User: How does this antibody Fv sit on its target, a BrnT family toxin from Rhizobiaceae?

Target: MRIVFDEIKRRSNIQKHGYDFDLIEHSFFVAARIFEAKQGRKVAIGPIGPNLISVIFVPLGREGLSVLSMRRASKKERRAYGIV

Starting design: VH: EVKLVESGGGLVQPGGSRKLSCAASGFDFNFYVMAWVRQAPGKGPEWVAFIYRAVTIKYYADTVTGRFTISRENAKNTLYLEMSSLRSEDTAMYYCARRNVDKIKSRRLDYWGQGTSVTVSS VL: DVVMTQTPLSLPVSLGDQASISCRSSQSLPYYSSSNYIHWYLQKPGQSPKLLIYKASNRASGVPDRFSGSGSGTDFTLKISRVEAEDLGVYFCSQEYEGSLTFGGGTKLEIK

Predicted structure:
Amino acid sequence: MRIVFDEIKRRSNIQKHGYDFDLIEHSFFVAARIFEAKQGRKVAIGPIGPNLISVIFVPLGREGLSVLSMRRASKKERRAYGIV
Amino acid sequence: EVKLVESGGGLVQPGGSRKLSCAASGFDFNFYVMAWVRQAPGKGPEWVAFIYRAVTIKYYADTVTGRFTISRENAKNTLYLEMSSLRSEDTAMYYCARRNVDKIKSRRLDYWGQGTSVTVSS
Amino acid sequence: DVVMTQTPLSLPVSLGDQASISCRSSQSLPYYSSSNYIHWYLQKPGQSPKLLIYKASNRASGVPDRFSGSGSGTDFTLKISRVEAEDLGVYFCSQEYEGSLTFGGGTKLEIK
Repeated sequence: MRIVFDEIKRRSNIQKHGYDFDLIEHSFFVAARIFEAKQGRKVAIGPIGPNLISVIFVPLGREGLSVLSMRRASKKERRAYGIV
Repeated sequence: EVKLVESGGGLVQPGGSRKLSCAASGFDFNFYVMAWVRQAPGKGPEWVAFIYRAVTIKYYADTVTGRFTISRENAKNTLYLEMSSLRSEDTAMYYCARRNVDKIKSRRLDYWGQGTSVTVSS
Repeated sequence: DVVMTQTPLSLPVSLGDQASISCRSSQSLPYYSSSNYIHWYLQKPGQSPKLLIYKASNRASGVPDRFSGSGSGTDFTLKISRVEAEDLGVYFCSQEYEGSLTFGGGTKLEIK
């Protein structure tokens, strides 16, 4: 599985949210709770260190994904992760 | 030109403390993960720590966890390593390094400083 | 824990020789292309390490085409087609796995 991202979006995400897409490991997606979103996007919610993190991504076939956004999970997202 | 200049090394007694600094220039420091890597005489390099732009996101090698603290001042383009409870096995050349970023996620240290020597000896 | 094993530990050569250096990881990465995470560094005498080859086979900026890298899975190779005096030093491979960066113990390329 390949994790790809756009450099302009990576820098924007650092400035807006403080999170670097480079932080994301393959194991994050294995352990995450994954939800459908609009326009073919998906949301992965899972821990990175002490924080619960929300990652918006687009699948690229069976072999990869493109990261679009990364931030702390919202209250709603934390409930969705913890209810299970 | 990317430059990384370490300072603060020297001779320290076991159990002592030392703070290393790395002055960075020639790139936008704020958008790079920074690293400390050490190398004992005659040995391969050993990764010590990473720090992300968000200064609360840090990773340490098991050999230094609880004794070393990595930090950065983004406004000053400066990376730090605070070392405490120093042991003889911490004797090494300490390098500041920049982690490259690639759209296919990979993790390589594309620039290294010249290093600063720390010797822990009684 | 990942261990990177380099062979040989020392490689004596004459200038103009071909040299071949091996790096073996103790475990396969869970990614489809482990080569994306294997890098090579050269440390010349008295200097810090410098990136030489990244993603197993890509030369860093300014690295001559006599250097080439290959491999997959757990086995990777660095080759020098014609050794020059400036190529002497210690070569290290590296791999990152689960947030930890690991280096090999090194291969010293030296004159016979």

Reply: Every structure and binding outcome here is predicted from a model of the interface, not measured. Numbering runs sequentially along each chain.

Heavy-chain CDR-H3 pairs its backbone with target Ile3 and Phe5, while its Arg99 and Arg107 form salt bridges to an acidic target patch, Asp22 and Glu25. Heavy-chain Phe31 rests on the target helix carrying Arg11, Ile14 and Gln15, and CDR-H2 covers target Leu23. The light chain meets target Glu25 through Ser27. Each variant is built on the best design so far, the template, and compared with it.

User: Heavy-chain K103S replaces a lysine whose backbone hydrogen-bonds to that of target Phe5. Is it better, worse or a tie?

Reply: Better, by prediction, so it becomes the template. Serine keeps the backbone bond. Heavy-chain Val101 gains contact with target Asp22 and light-chain Tyr32 with target Arg2, while heavy-chain Tyr59 and Lys105 lose some packing. The shorter side chain may let the loop settle differently.

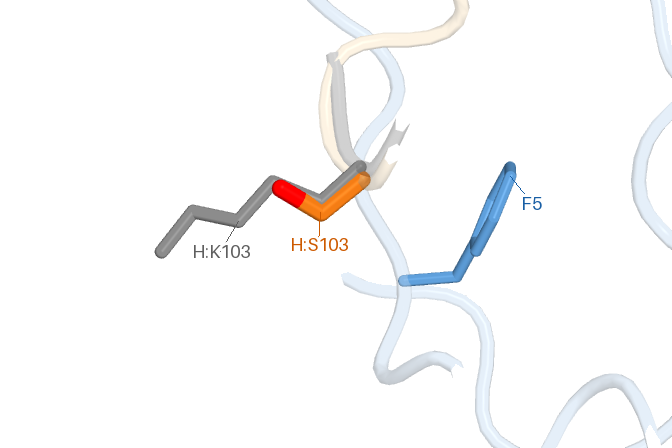
Heavy-chain K103S beside target Phe5, with the old side chain gray, the new one orange and the target blue. Only one of the repeated predictions is pictured each time, with dashes for its possible hydrogen bonds; some don't hold up in repeat predictions, and the text doesn't count them.

User: Heavy-chain Phe31 lies against target Arg11, Ile14 and Gln15, its backbone bonded to Arg10. How does binding shift, if at all, with F31P?

Reply: Predicted binding shifts sharply downward, and no reliable pose emerges. Proline removes the aromatic surface and constrains the backbone, either of which could spoil the fit against the helix.

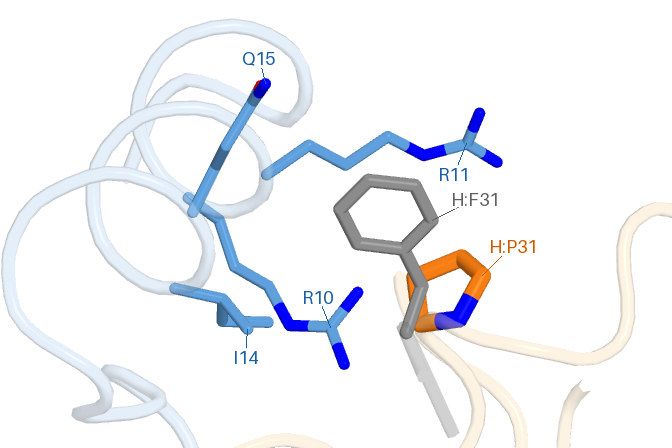
Heavy-chain F31P with target Arg10, Arg11, Ile14 and Gln15.

User: Take heavy-chain Y59S + D102E + S103W + R107N. Tyr59 grazes target Leu23, Asp102 grazes target Phe5, Ser103 bonds to that residue's backbone, and Arg107 bridges target Asp22 and Glu25. True or false: this favors binding.

Reply: False; it is predicted to strongly disfavor binding, with no dependable pose. Taking a positive charge away from the acidic patch is a plausible cause, though the substitutions cannot be separated.

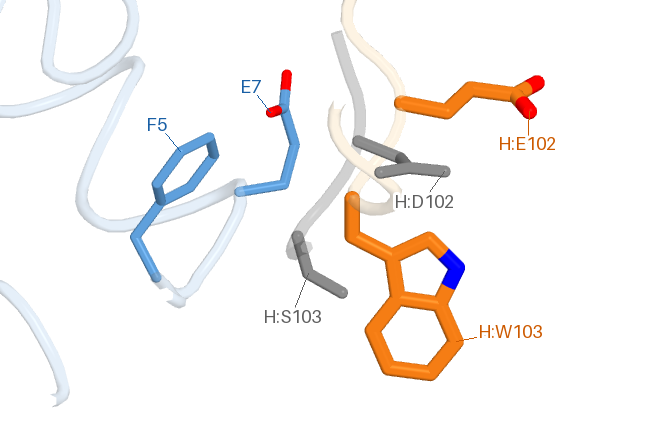
Heavy-chain S103W and D102E, laid onto the template's pose near target Phe5 and Glu7.

User: Heavy-chain F31Q + Y52K replaces the ring on the target helix and the ring against target Asp22 and Leu23. Is affinity enhanced?

Reply: No, predicted affinity is greatly diminished, and the binder's placement is uncertain. Flexible polar side chains probably make poor replacements for these broad packing surfaces, but either change could be responsible.

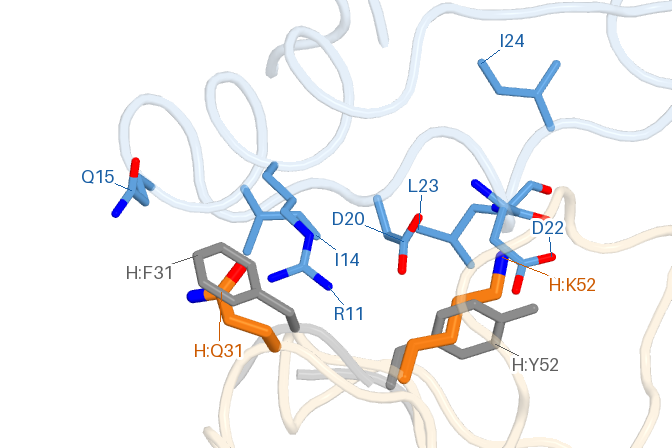
Heavy-chain F31Q and Y52K on the template's pose, near target Arg11, Ile14, Asp22 and Leu23.

User: Heavy-chain Arg99 forms a salt bridge with target Asp22. Could R99K boost binding?

Reply: No, it is expected to reduce binding. Lysine keeps the bridge, and contacts around target Asp22 rearrange: heavy-chain Tyr52 adds a hydrogen bond and Lys105 packs there, while Val101 loses its contact. Charge alone seems insufficient, and arginine's reach or flat guanidinium group may matter.

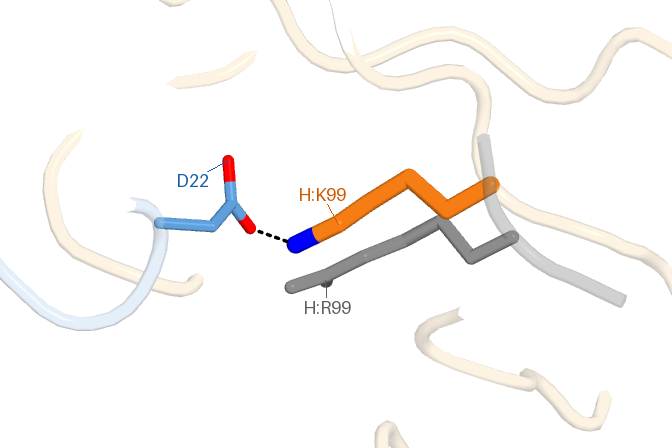
Heavy-chain R99K beside target Asp22.

User: Suppose the template acquires heavy-chain R53T + I104T. Arg53 rests on target Ile14, and Ile104 brushes target Ile3 and Val4. Which way would binding move?

Reply: Upward, the prediction says, and both substitutions are carried forward. The threonines touch the target only lightly. Elsewhere, heavy-chain Lys105 meets target Ile24, light-chain Tyr31 reaches target Val30, and light-chain Glu98 bonds to the backbone of target His26. The benefit may be indirect, with smaller side chains letting other residues seat better.

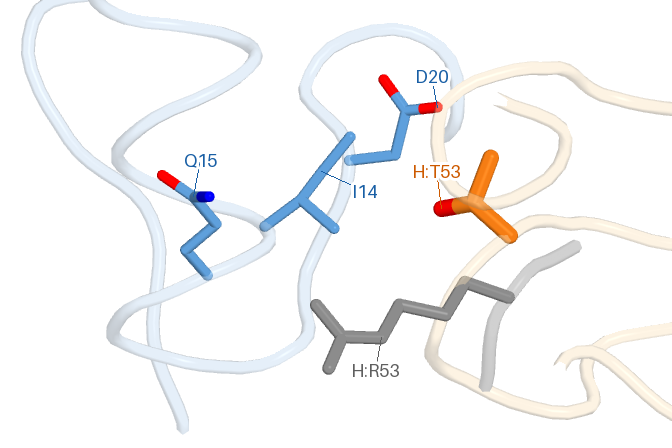
Heavy-chain R53T with target Ile14, Gln15 and Asp20.

User: Consider heavy-chain I57L + R99S + R107H with light-chain G99P. Ile57 covers target Leu23, the arginines pair with the acidic patch, and the glycine's backbone bonds to target Glu25. Better, worse or tie?

Reply: Far worse in the prediction, with no trustworthy pose. Losing both arginines probably leaves the target's carboxylates short of partners, although the other changes may contribute.

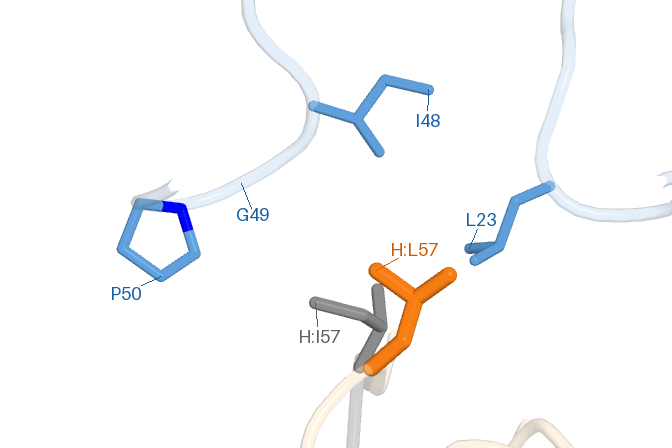
Heavy-chain I57L on the template's pose, near target Leu23, Ile48, Gly49 and Pro50.

User: How does binding shift with heavy-chain F31R + D102L + S103F and light-chain Y31F? The heavy-chain residues meet the target's helix and Phe5, while the tyrosine touches target Met1, His26 and Val30.

Reply: It shifts far downward in the model, which finds no convincing pose. Loss of heavy-chain Phe31 is again a suspect, as is bulk at heavy-chain 103, but neither is isolated here.

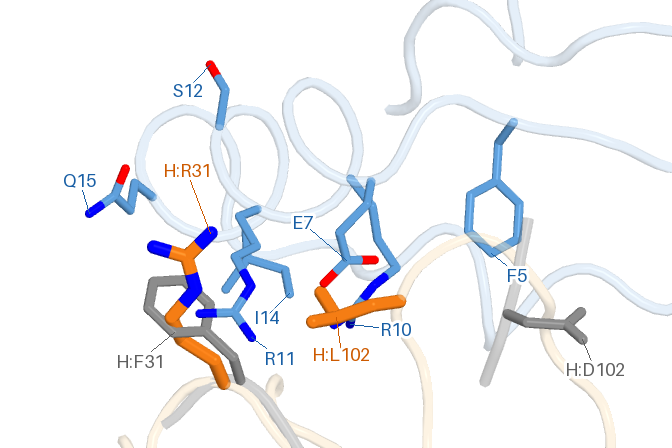
Heavy-chain F31R and D102L on the template's pose, near target Phe5, Arg10, Arg11 and Ile14.

User: Heavy-chain R99N + light-chain Y97T changes an arginine paired with target Asp22 and a tyrosine with no lasting target contact. True or false: this favors binding.

Reply: False; computed binding is much weaker. Asparagine only grazes target Asp22, and threonine makes no stable contact. The missing salt bridge is the likeliest cause, though the tyrosine could also support its own loop.

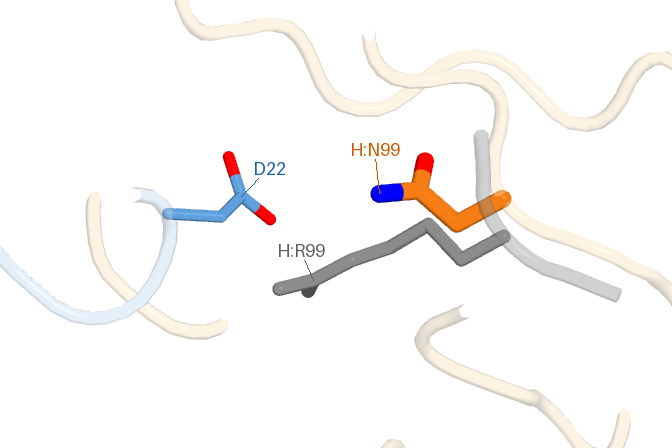
Heavy-chain R99N beside target Asp22.

User: Does heavy-chain Y32I + I57S + S103A with light-chain E98S enhance affinity? In order, the old residues engage target Arg11, Leu23, Phe5, and Glu25 through Ser27.

Reply: No, modelled affinity is greatly diminished. Heavy-chain Ile32 and light-chain Ser98 disengage, heavy-chain Ser57 and Ala103 keep only faint contacts, and light-chain Gly99 loses its bond to target Glu25. Loosening several parts of the interface together probably explains the drop.

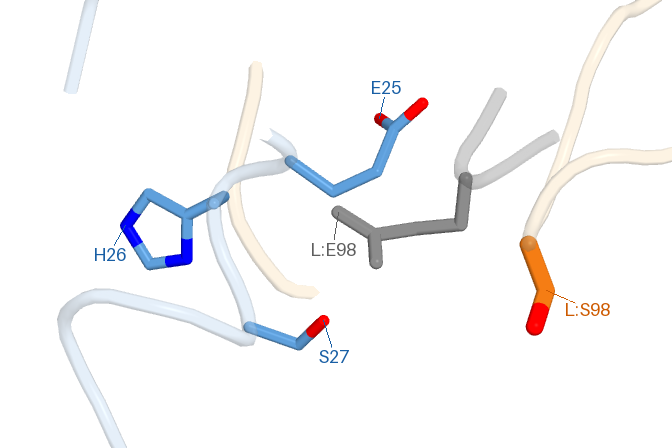
Light-chain E98S with target Glu25, His26 and Ser27.

User: Light-chain Tyr32 leans on target His26. Could Y32S strengthen binding?

Reply: No, predicted binding stays about level, so the template keeps tyrosine. Serine merely brushes target Met1 and His26, suggesting that this ring contributes little.

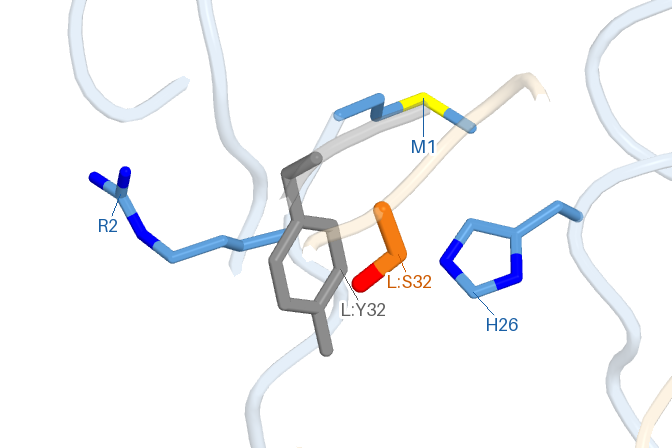
Light-chain Y32S with target Met1, Arg2 and His26.

User: Heavy-chain Val101 nestles among target Phe5, Arg10 and Asp22. If the template acquires V101I, where does binding go?

Reply: Probably nowhere; the prediction is roughly flat and the template is unchanged. Isoleucine touches the same residues, so the site appears to accept an extra carbon without rewarding it.

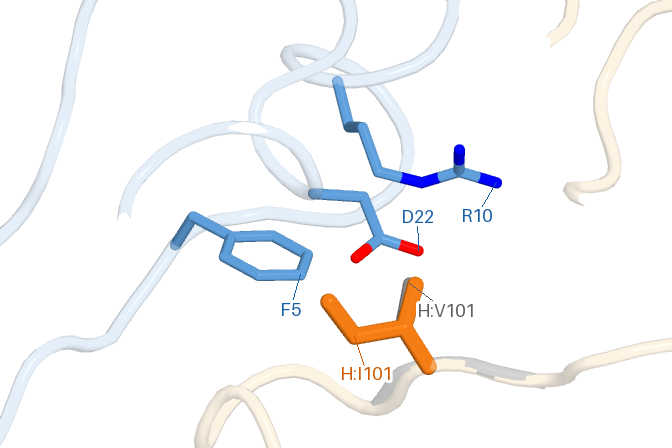
Heavy-chain V101I among target Phe5, Arg10 and Asp22.

User: How would you tag heavy-chain V33T + V101I with light-chain G99R + S100L: better, worse or tie? Val33 skims target Asp20 and Asp22, Val101 sits as before, Gly99 bonds to target Glu25, and Ser100 has no regular target partner.

Reply: Better, as modelled, and this variant becomes the template. Heavy-chain Thr33 hydrogen-bonds to target Asp22. Light-chain Arg99 forms a salt bridge with target Glu25 and bonds to the backbone of target Leu23. The isoleucine keeps valine's contacts, and the leucine makes no steady ones. New partners for the acidic patch plausibly drive the gain, but neither is tested alone.

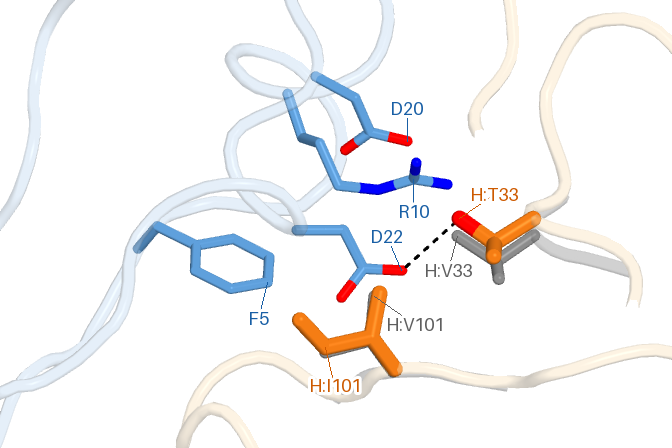
Heavy-chain V33T and V101I with target Phe5, Arg10, Asp20 and Asp22.

User: Does binding shift with heavy-chain A54N + light-chain Y97F? The alanine grazes target Gly18, and the tyrosine now rests on target His26.

Reply: Predicted binding hardly shifts, so neither is kept. Asparagine brushes target Gly18 and Tyr19, and heavy-chain Tyr32 gains a bond to target Arg11. Phenylalanine still covers target His26, suggesting the hydroxyl is dispensable.

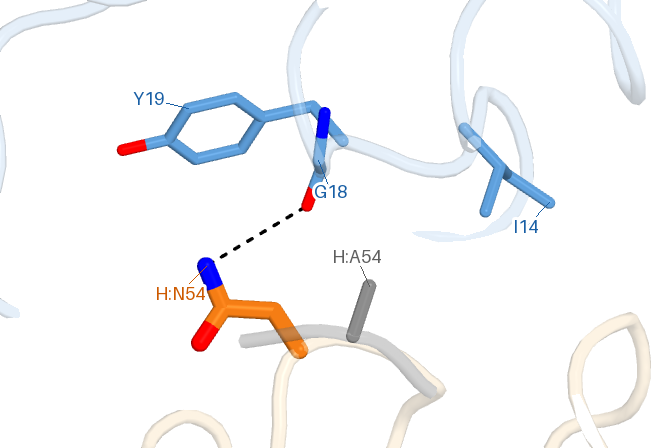
Heavy-chain A54N near target Ile14, Gly18 and Tyr19.

User: Heavy-chain F31H + S103G + R107I with light-chain Y97K alters residues on the target's helix, Phe5, acidic patch and His26, respectively. True or false: this favors binding.

Reply: False; it is expected to disfavor binding heavily. Histidine keeps the helix contacts except target Gln15, and glycine keeps the backbone bond, but the isoleucine and lysine disengage. The lost salt bridges of heavy-chain Arg107 may matter most, and a new one between heavy-chain Asp28 and target Arg11 does not compensate.

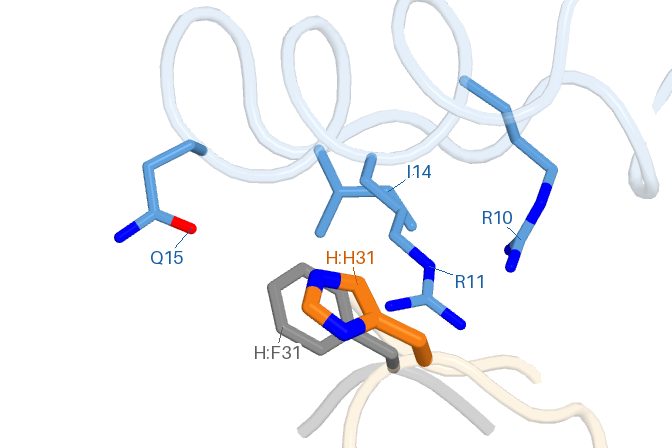
Heavy-chain F31H against target Arg10, Arg11, Ile14 and Gln15.

User: Is affinity enhanced by heavy-chain T53P + V55G + I101V + K105S? Thr53 touches target Ile14, Val55 has no stable contact, and Ile101 meets target Phe5, Arg10 and Asp22. Lys105 lies along target Ile3 and Phe5 and bonds to the Ile24 backbone.

Reply: No, computed affinity is diminished. Proline contacts target Ile14 and Asp20, and valine keeps isoleucine's partners, but serine scarcely reaches the target. Heavy-chain Thr33 also loses its bond to target Asp22. Losing lysine's long reach is a reasonable, unproven explanation.

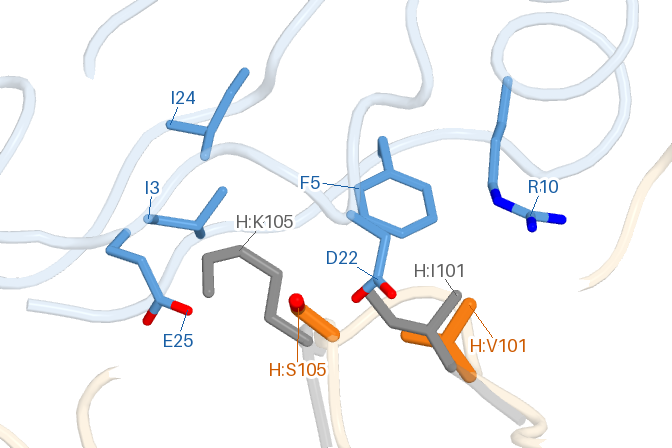
Heavy-chain I101V and K105S with target Ile3, Phe5, Arg10, Asp22 and Ile24.

User: Could heavy-chain I101H + light-chain E98L boost binding? It replaces that same isoleucine and a glutamate hydrogen-bonded to target His26 and Ser27.

Reply: No, it is predicted to reduce binding greatly. Histidine keeps the packing and adds a bond to target Arg10, but leucine loses the glutamate's contacts, and heavy-chain Thr33 and Tyr52 let go of target Asp22. The glutamate's hydrogen bonds may be worth more than its repulsion from target Glu25 costs, though histidine could also disturb its neighbors.

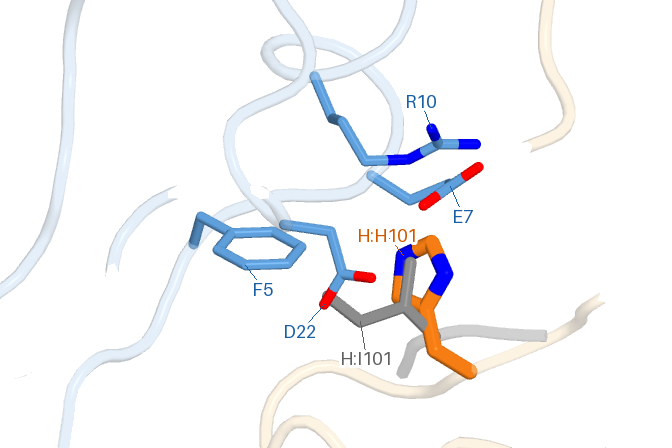
Heavy-chain I101H with target Phe5, Glu7, Arg10 and Asp22.

User: If the template acquires only heavy-chain A54N, at the alanine skimming target Gly18, which way would binding move?

Reply: Most likely nowhere; predicted binding stays about flat, and alanine remains. Asparagine only grazes target Gly18 and Tyr19, as might be expected at the rim of an interface.

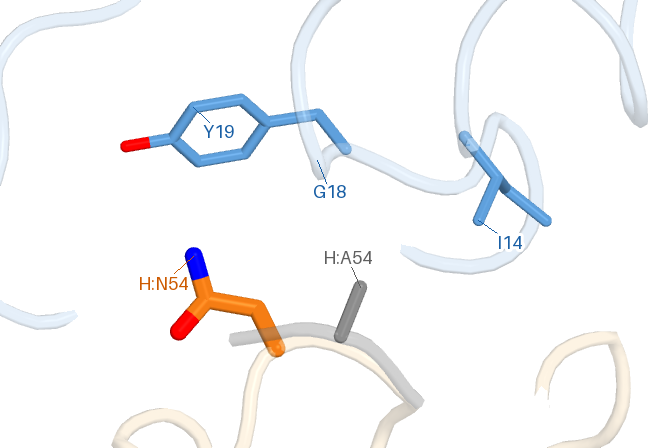
Heavy-chain A54N beside target Ile14, Gly18 and Tyr19.

User: Which design comes out best overall?

Reply: The one carrying heavy-chain V33T + R53T + V101I + K103S + I104T and light-chain G99R + S100L. It is predicted to bind far better than the starting design, with a confidently modelled interface.

Final design: VH: EVKLVESGGGLVQPGGSRKLSCAASGFDFNFYTMAWVRQAPGKGPEWVAFIYTAVTIKYYADTVTGRFTISRENAKNTLYLEMSSLRSEDTAMYYCARRNIDSTKSRRLDYWGQGTSVTVSS VL: DVVMTQTPLSLPVSLGDQASISCRSSQSLPYYSSSNYIHWYLQKPGQSPKLLIYKASNRASGVPDRFSGSGSGTDFTLKISRVEAEDLGVYFCSQEYERLLTFGGGTKLEIK

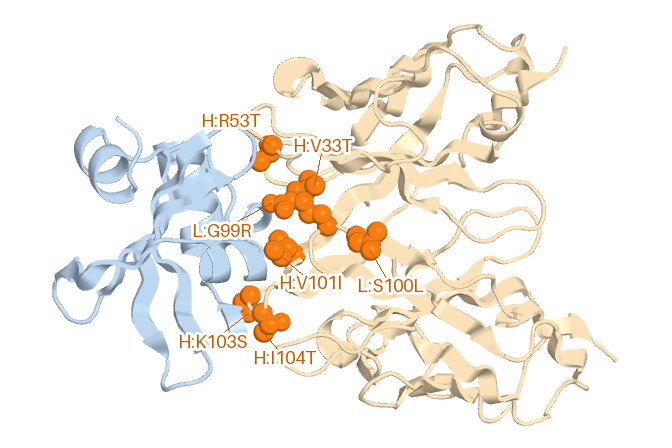
The final complex, with the target pale blue, the binder pale orange and side chains changed from the start as orange spheres.

User: What does this target want from a binder?

Reply: The predictions favor surrounding target Asp22 and Glu25 with arginines and hydrogen-bond donors: heavy-chain Arg99, Arg107 and Thr33, plus light-chain Arg99. At heavy-chain 99, even lysine falls short.

For heavy-chain packing, they favor Phe31 on the target helix, Tyr52 and Ile57 over target Leu23, and valine or isoleucine at 101. Along the target's N-terminal segment, heavy-chain 103 does well as a small serine that preserves backbone pairing, and 105 as a long lysine. Light-chain Glu98 supplies hydrogen bonds to target His26 and Ser27, whereas light-chain 32 and heavy-chain 54 tolerate the changes tried.

The predictions argue against proline at heavy-chain 31. They also disfavor variants that remove heavy-chain Arg107, shorten heavy-chain Lys105, put a large aromatic at heavy-chain 103 or replace light-chain Glu98, although those warnings rest on combined substitutions.